Target, a DUF433 domain-containing protein from the Bacteroidota/Chlorobiota group: MLTLSVVTPEKKKQIGLTDMNEWQKRITINPDQCGGRPCIRGLRIRVIDILDLLAAGLNQDEILDELPDLEKEDILAALKYASKKLDHPVIAA

Starting nanobody, numbered sequentially along the chain: QVQLVESGGGLVQAGGSLRLSCAASGSISPGSFAGWYRQAPGKQRELVATITKKGRTNYADSVKGRFTISRDNAKNTVYLQMNSLKPEDTAVYYCRHLGRSGGRLAFYWGQGTQVTVSS

A model of the two together, with the target as the first chain:
């Protein structure tokens, strides 16, 4: 029986590692596309394009209206990618 | 390709008004997301106003109540009506547009138009 068996392979996938793997698969980096910048699922939509729309005050539904090729999970993936890339020291670097 | 041409800038006295226009050509679909940004000397470029595909607008606090973004889809043109101008509004104003070229979606910038507000 599962105790804190959230660490079973299936439960780990459900809680977090599957979500991280699934969002990572949504980020594509191809030197022949988007100038080698992180993009969404081979589309010509960069992670930074999504961040720029959020910074301009659009919510998720508005972003999906503007970019109908996107899915809600793509917006989350862009945020997770950016979060991981910014998780480094700035002052001590 | 997509071209954005701003117009309507110039010199104006404080308290005056200007209307900026941004005409989009090429593969930009009318009614896509657009915005106005500005950059004063020695400062970072900042958001001024945006308009979404469905027409929702957003404004920087410093311009709320004085500036109005709008568009004319028939002319594929986005406008910024600037009223009650202050010397602090002096900047180069840039149009920004979401557009698609060759299947590639990207943000495009205009070349900018100078707005100078004298006291």

All structures and binding effects described here are computed predictions, not measurements.

## Step 1

S32->H + F33->L + R96->H + G103->D reduces predicted binding, and the variant cannot be placed reliably on the target. In the starting nanobody, F33 of CDR1 rests against target A56, L58 and E66, and R96 of CDR3 forms a salt bridge with target D52. A mostly neutral histidine is unlikely to keep that bridge, though no mutation can be singled out. The starting design remains the parent.

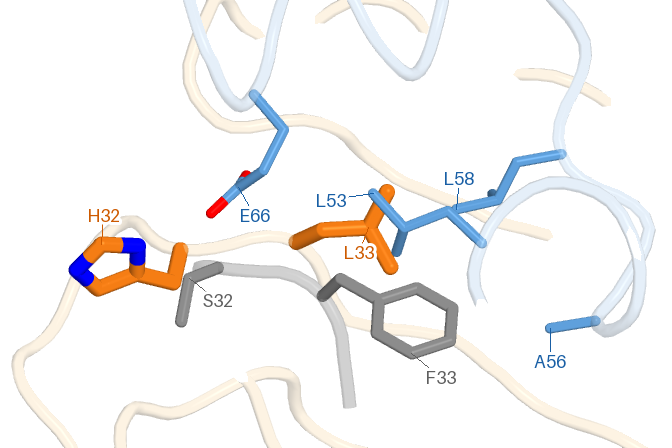
F33->L and S32->H near target L53, A56, L58 and E66, with old side chains gray, new ones orange and target residues blue. Each close-up shows one of several predicted models, with close polar atoms joined by dashes; the discussion ignores those that don't recur across predictions.

## Step 2

With F33->L + T52->R + G99->D + R104->D, computed binding goes down sharply. No dependable complex emerges. Binder T52, in CDR2, only grazes target L58, E62 and E66, and arginine may be too long for that spot despite the nearby acids. The parent is kept.

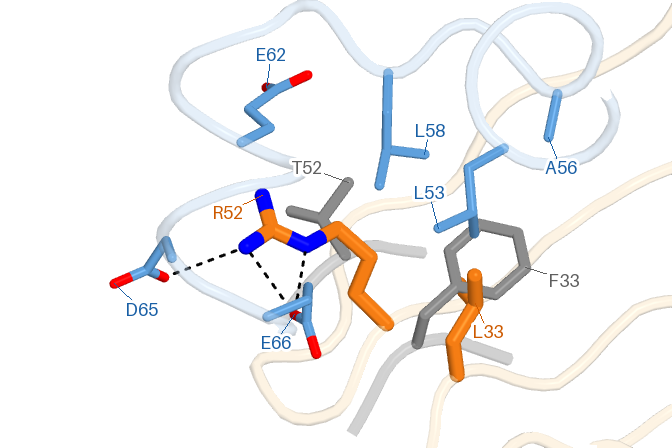
F33->L and T52->R beside target L53, A56, L58, E62, D65 and E66.

## Step 3

S32->H + T50->I + R100->Y + F107->W is predicted to stabilize the complex. In CDR3, W107 keeps the phenylalanine's contacts with target D52 and L53 and adds a hydrogen bond to D49, as its indole NH allows. In CDR2, I50 settles against target A56, which threonine only brushed. Binder H32 and Y100 stay peripheral. The added bond and nonpolar contact are plausible contributors, and all four mutations pass into the new parent.

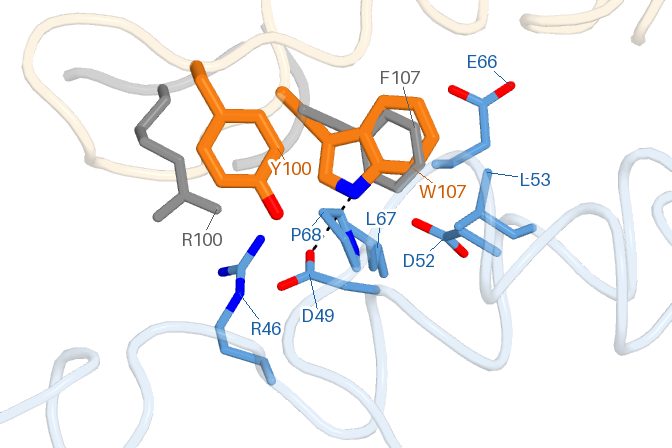
F107->W and R100->Y with target R46, D49, D52, L53, E66, L67 and P68.

## Step 4

F33->K + T52->L + K54->H + W107->Y is predicted to be very harmful, and the binding mode becomes uncertain. The set puts a charge where binder F33 meets target L53, A56 and L58. It also removes the lysine that pairs with target D65 and the indole that bonds to D49. Any of these could matter, and none is retained.

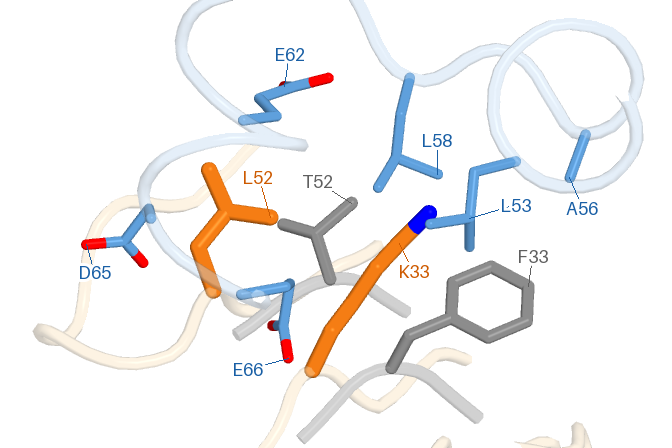
F33->K and T52->L near target L53, A56, L58, E62, D65 and E66.

## Step 5

Predicted binding is greatly reduced by F33->R + Y100->W, with no trustworthy structure to inspect. Binder Y100 only skims target E66, L67 and P68, whereas F33 covers a largely nonpolar patch. Burying arginine there is the likelier cost, but the bulkier tryptophan may contribute. The parent stands.

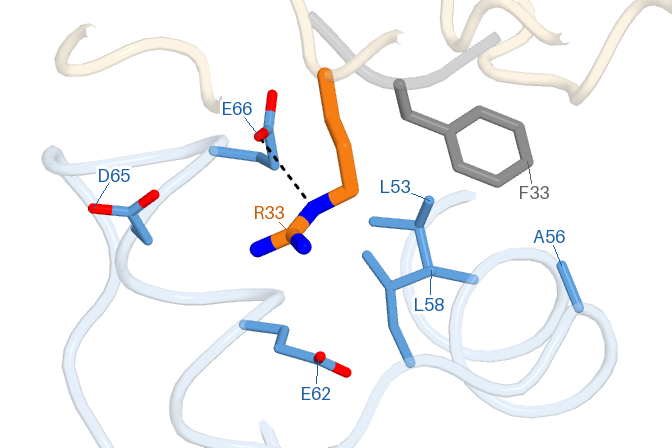
F33->R among target L53, A56, L58, E62, D65 and E66.

## Step 6

T52->E + R96->G + Y100->S + R104->K strongly lowers computed binding. The variant's position is unresolved. Glycine cannot keep binder R96's salt bridge to target D52, and glutamate at 52 would bring negative charge against target L58, close to E62 and E66. Both are plausible penalties, and the set is dropped.

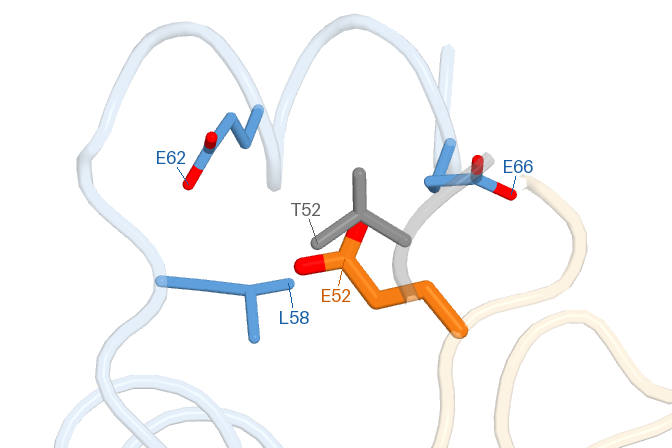
T52->E beside target L58, E62 and E66.

## Step 7

T52->D + R56->T + L98->I + Y100->I is predicted to destabilize the complex severely, leaving no reliable arrangement. In the parent, CDR2 residue R56 forms a salt bridge with target E62 and a hydrogen bond to the G57 backbone. Losing that cation while adding an acid nearby probably suits this acidic surface poorly, although the CDR3 changes may share the cost. The parent is retained.

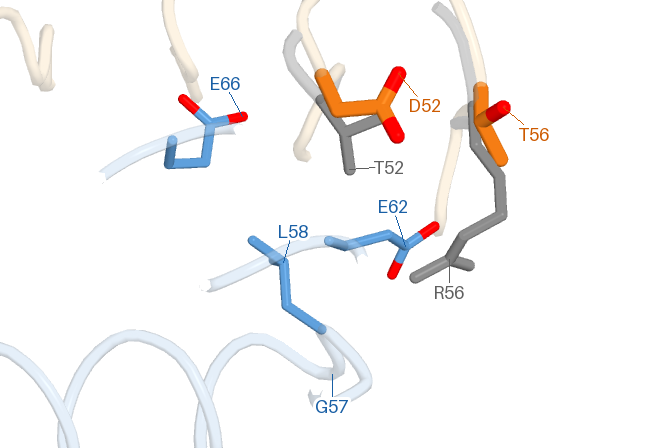
R56->T and T52->D laid onto the earlier design's pose, with target G57, L58, E62 and E66.

## Step 8

Computed binding goes down steeply with L105->E. The parent's CDR3 leucine lies against target L67. Glutamate still touches L67 and reaches P68 and D69, forming hydrogen bonds that involve the backbone, but its charge sits near that of D69. The binder shifts, and its F33 loses target A56 and L58. The new polar contacts apparently cannot offset repulsion and lost nonpolar packing, so L105 stays.

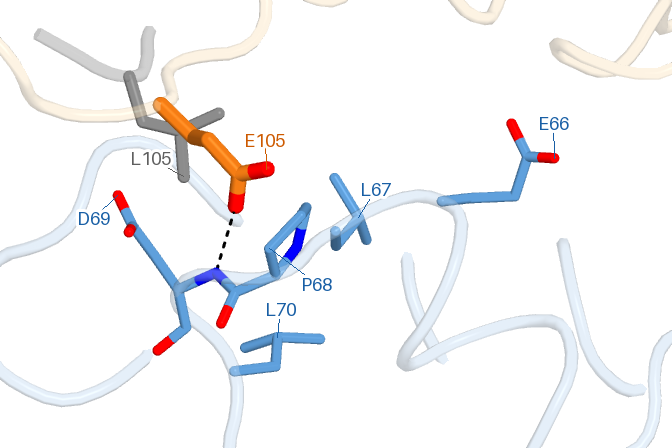
L105->E with target E66, L67, P68, D69 and L70, the old binder laid onto the new pose.

## Step 9

For F33->Y + T52->H + L98->A + L105->E, predicted binding is much reduced. No credible complex is obtained. The set includes the glutamate that was costly alone, and alanine shortens binder L98, which touches target L53. The effects at 33 and 52 cannot be separated from these, and the parent is kept.

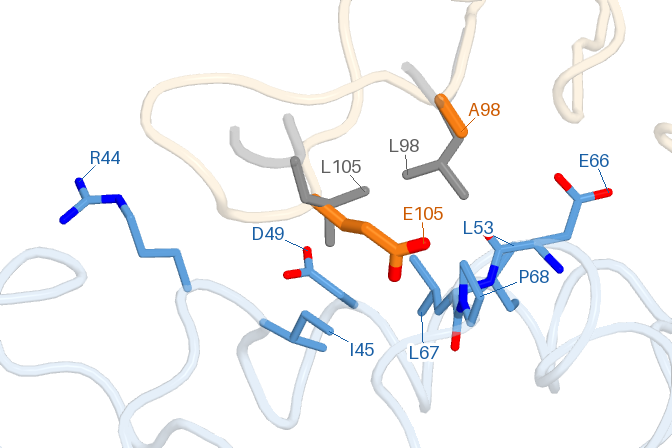
L105->E and L98->A laid onto the earlier design's pose, with target R44, I45, D49, L53, E66, L67 and P68.

## Step 10

L98->N is predicted to be very harmful. This single CDR3 change leaves the binder without a well-defined placement. Asparagine is close to leucine in size but polar, which suggests that the contact with target L53 depends on a hydrophobic side chain. L98 is retained.

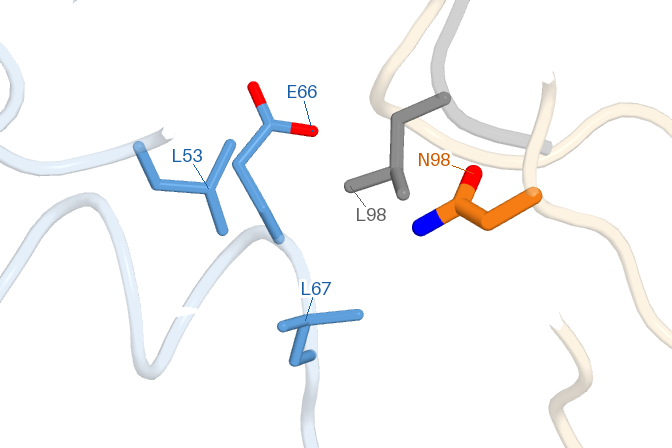
L98->N near target L53, E66 and L67.

## Step 11

K53->Y lowers computed binding. The CDR2 lysine lies along target D65 and E66 and hydrogen-bonds to the D65 backbone. Tyrosine keeps the binder's backbone bond to E66 and reaches P68, but loses D65. A flexible cation seems better suited to this acidic helix end, and K53 stays.

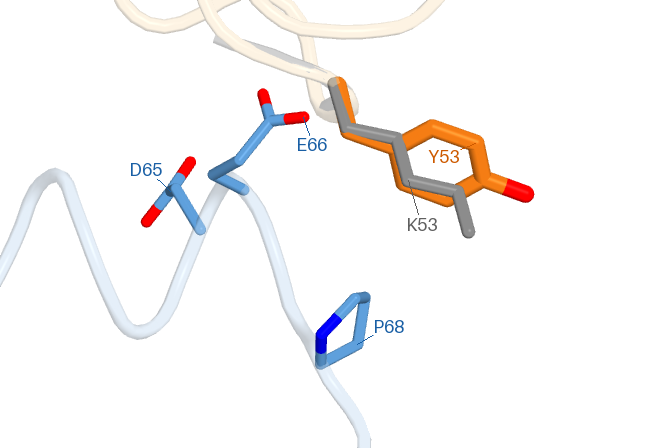
K53->Y with target D65, E66 and P68, the old binder laid onto the new pose.

## Step 12

L98->M is predicted to destabilize the complex. Methionine contacts target D49 instead of L53. Some contacts form elsewhere, but binder F33 loses target A56 and its backbone bond to E66. Together with the asparagine result, this suggests that leucine's branched shape matters as well as its hydrophobicity. The parent carries on.

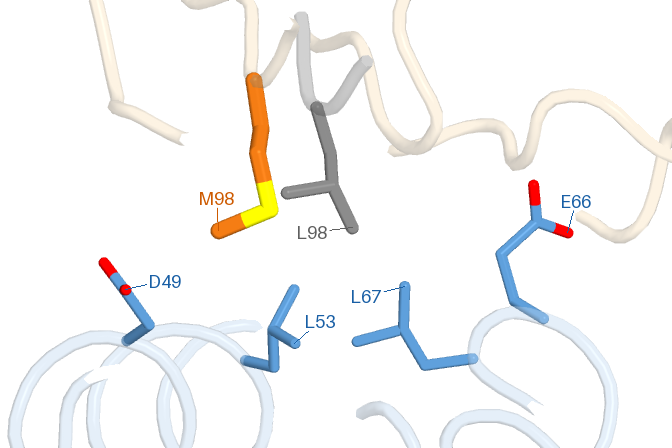
L98->M among target D49, L53, E66 and L67.

## Step 13

With F33->L, predicted binding is improved. Leucine gives up target L53 and A56 but keeps L58 and E66, including the backbone hydrogen bond. Binder W107 loses target D52, while Y100 now lies against target I45 and L67 and hydrogen-bonds to D69. The smaller side chain may let CDR3 seat more closely. This variant becomes the parent. In steps 1 and 2, companion mutations or the different parent may have masked the benefit.

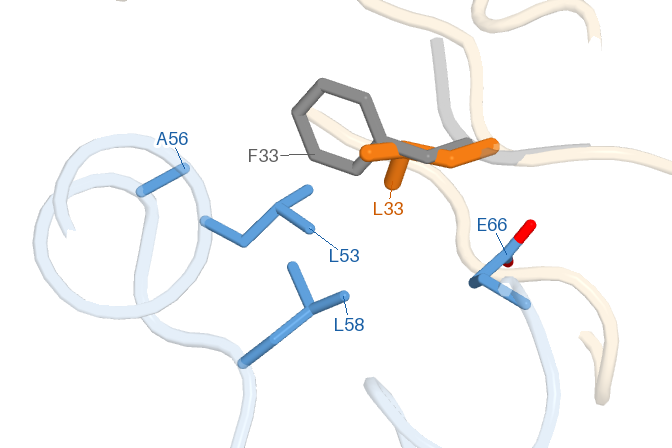
F33->L beside target L53, A56, L58 and E66.

## Step 14

L33->R + Y100->H + G103->F + W107->Y greatly reduces predicted binding, and the binder's placement is unclear. Arginine again puts charge beside target L58. The other mutations replace the tyrosine bonded to target D69, the tryptophan bonded to D49, and a flexible glycine whose backbone pairs with that of R44. The cost cannot be apportioned, and the parent is kept.

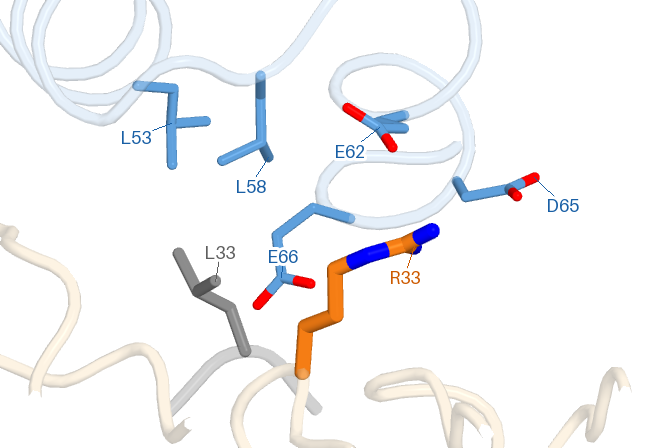
L33->R near target L53, L58, E62, D65 and E66.

## Step 15

Computed binding goes down markedly with I50->T, which yields no dependable structure. Binder I50 makes only light contact with target A56 and L58 in this parent, and the starting design accommodated threonine, so the contacts do not explain so large an effect. Isoleucine may support the neighboring nonpolar side chains, and it is retained.

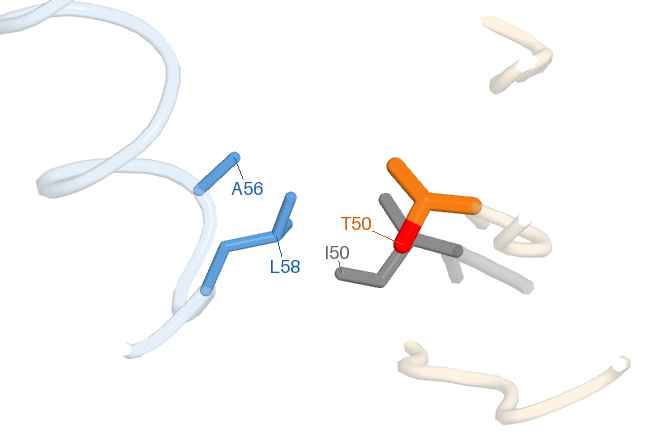
I50->T beside target A56 and L58.

## Step 16

R104->E + A106->T is predicted to be helpful. In CDR3, R104 held a positive charge close to target R44. Glutamate keeps the contact without that repulsion, though no salt bridge appears. Binder position 106 has no consistent target contact before or after. Elsewhere, binder I50 and N58 engage target A56, and L98 meets target L67. Charge relief is the likeliest reason for the gain, but neither mutation is tested alone. Both enter the new parent.

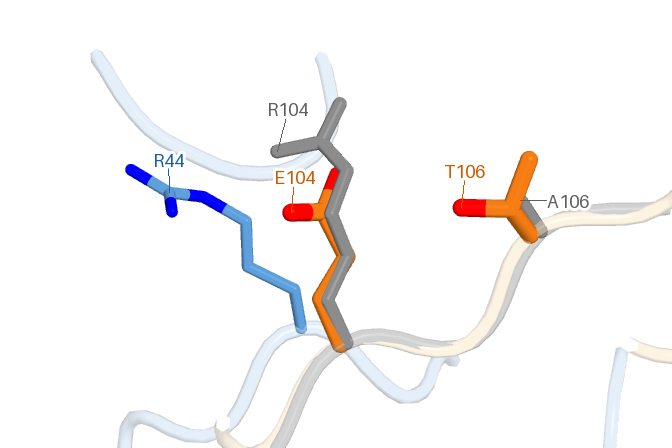
R104->E and A106->T with target R44.

## Step 17

Y100->V is predicted to destabilize the complex strongly. The binder's tyrosine spans target I45, L67, P68 and D69 and hydrogen-bonds to D69, whereas valine reaches only L67. Binder G103 also loses its backbone bond to target R44. A new salt bridge from binder E104 to R44 does not compensate, suggesting that the ring's reach and hydroxyl matter more. Y100 stays.

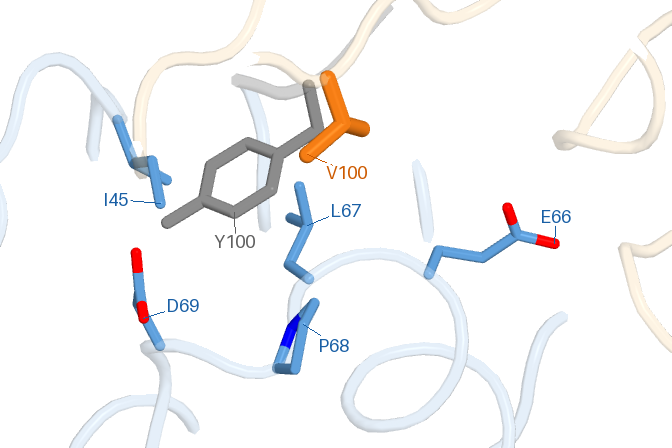
Y100->V with target I45, E66, L67, P68 and D69.

## Step 18

With Y100->D + L105->W, predicted binding is greatly reduced. Aspartate makes no lasting target contact and may be repelled by target D69. Tryptophan touches target P68, giving up leucine's contacts with D49 and L67 and its backbone bond to R44. Binder K54 also loses its salt bridge to target D65. Either mutation could drive this rearrangement, and neither is kept.

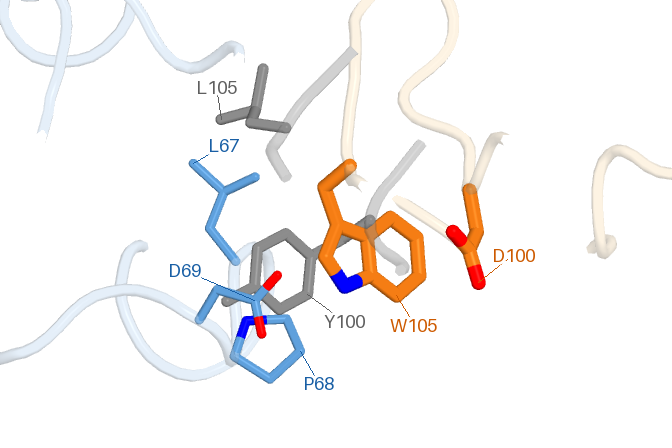
L105->W and Y100->D with target L67, P68 and D69, the old binder laid onto the new pose.

## Final design and target preferences

The best design comes from step 16 and carries S32->H + F33->L + T50->I + R100->Y + R104->E + A106->T + F107->W. Its predicted binding is far better than that of the starting nanobody, and its interface is modelled with confidence.

Final sequence: QVQLVESGGGLVQAGGSLRLSCAASGSISPGHLAGWYRQAPGKQRELVAIITKKGRTNYADSVKGRFTISRDNAKNTVYLQMNSLKPEDTAVYYCRHLGYSGGELTWYWGQGTQVTVSS

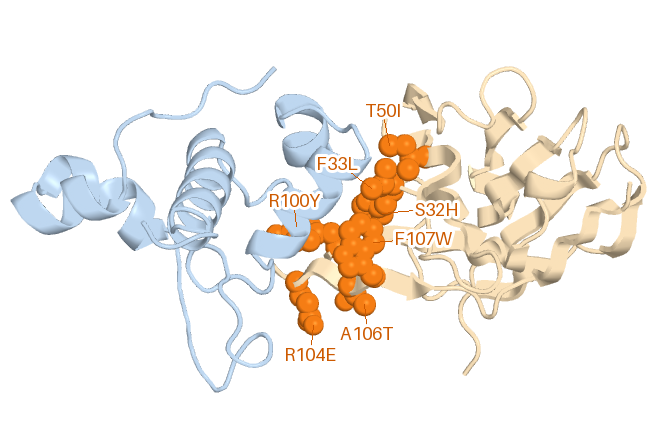
The final complex, with the target pale blue, the binder pale orange and side chains that differ from the start as orange spheres.

The predictions favor well-fitted hydrophobic side chains over the target's nonpolar residues: binder L33 against L58, I50 against A56, and L98 and L105 against L67. They also favor aromatics that can donate hydrogen bonds, with binder Y100 covering target I45, L67 and P68 while bonding to D69, and W107 touching L53 while bonding to D49.

Around these, the favored design complements the target's charges. Binder K53 bonds to the backbone of target D65, and K54, R56 and R96 pair with target D65, E62 and D52, respectively. Beside target R44, glutamate at binder position 104 appears preferable to arginine, while binder G103 and L105 make backbone hydrogen bonds to R44.

Single mutations argue against threonine at binder position 50, tyrosine at 53, asparagine or methionine at 98, valine at 100 and glutamate at 105. Evidence from combinations, which is less certain, also disfavors cations at 33, acids at 52 and removal of the salt-bridging residues.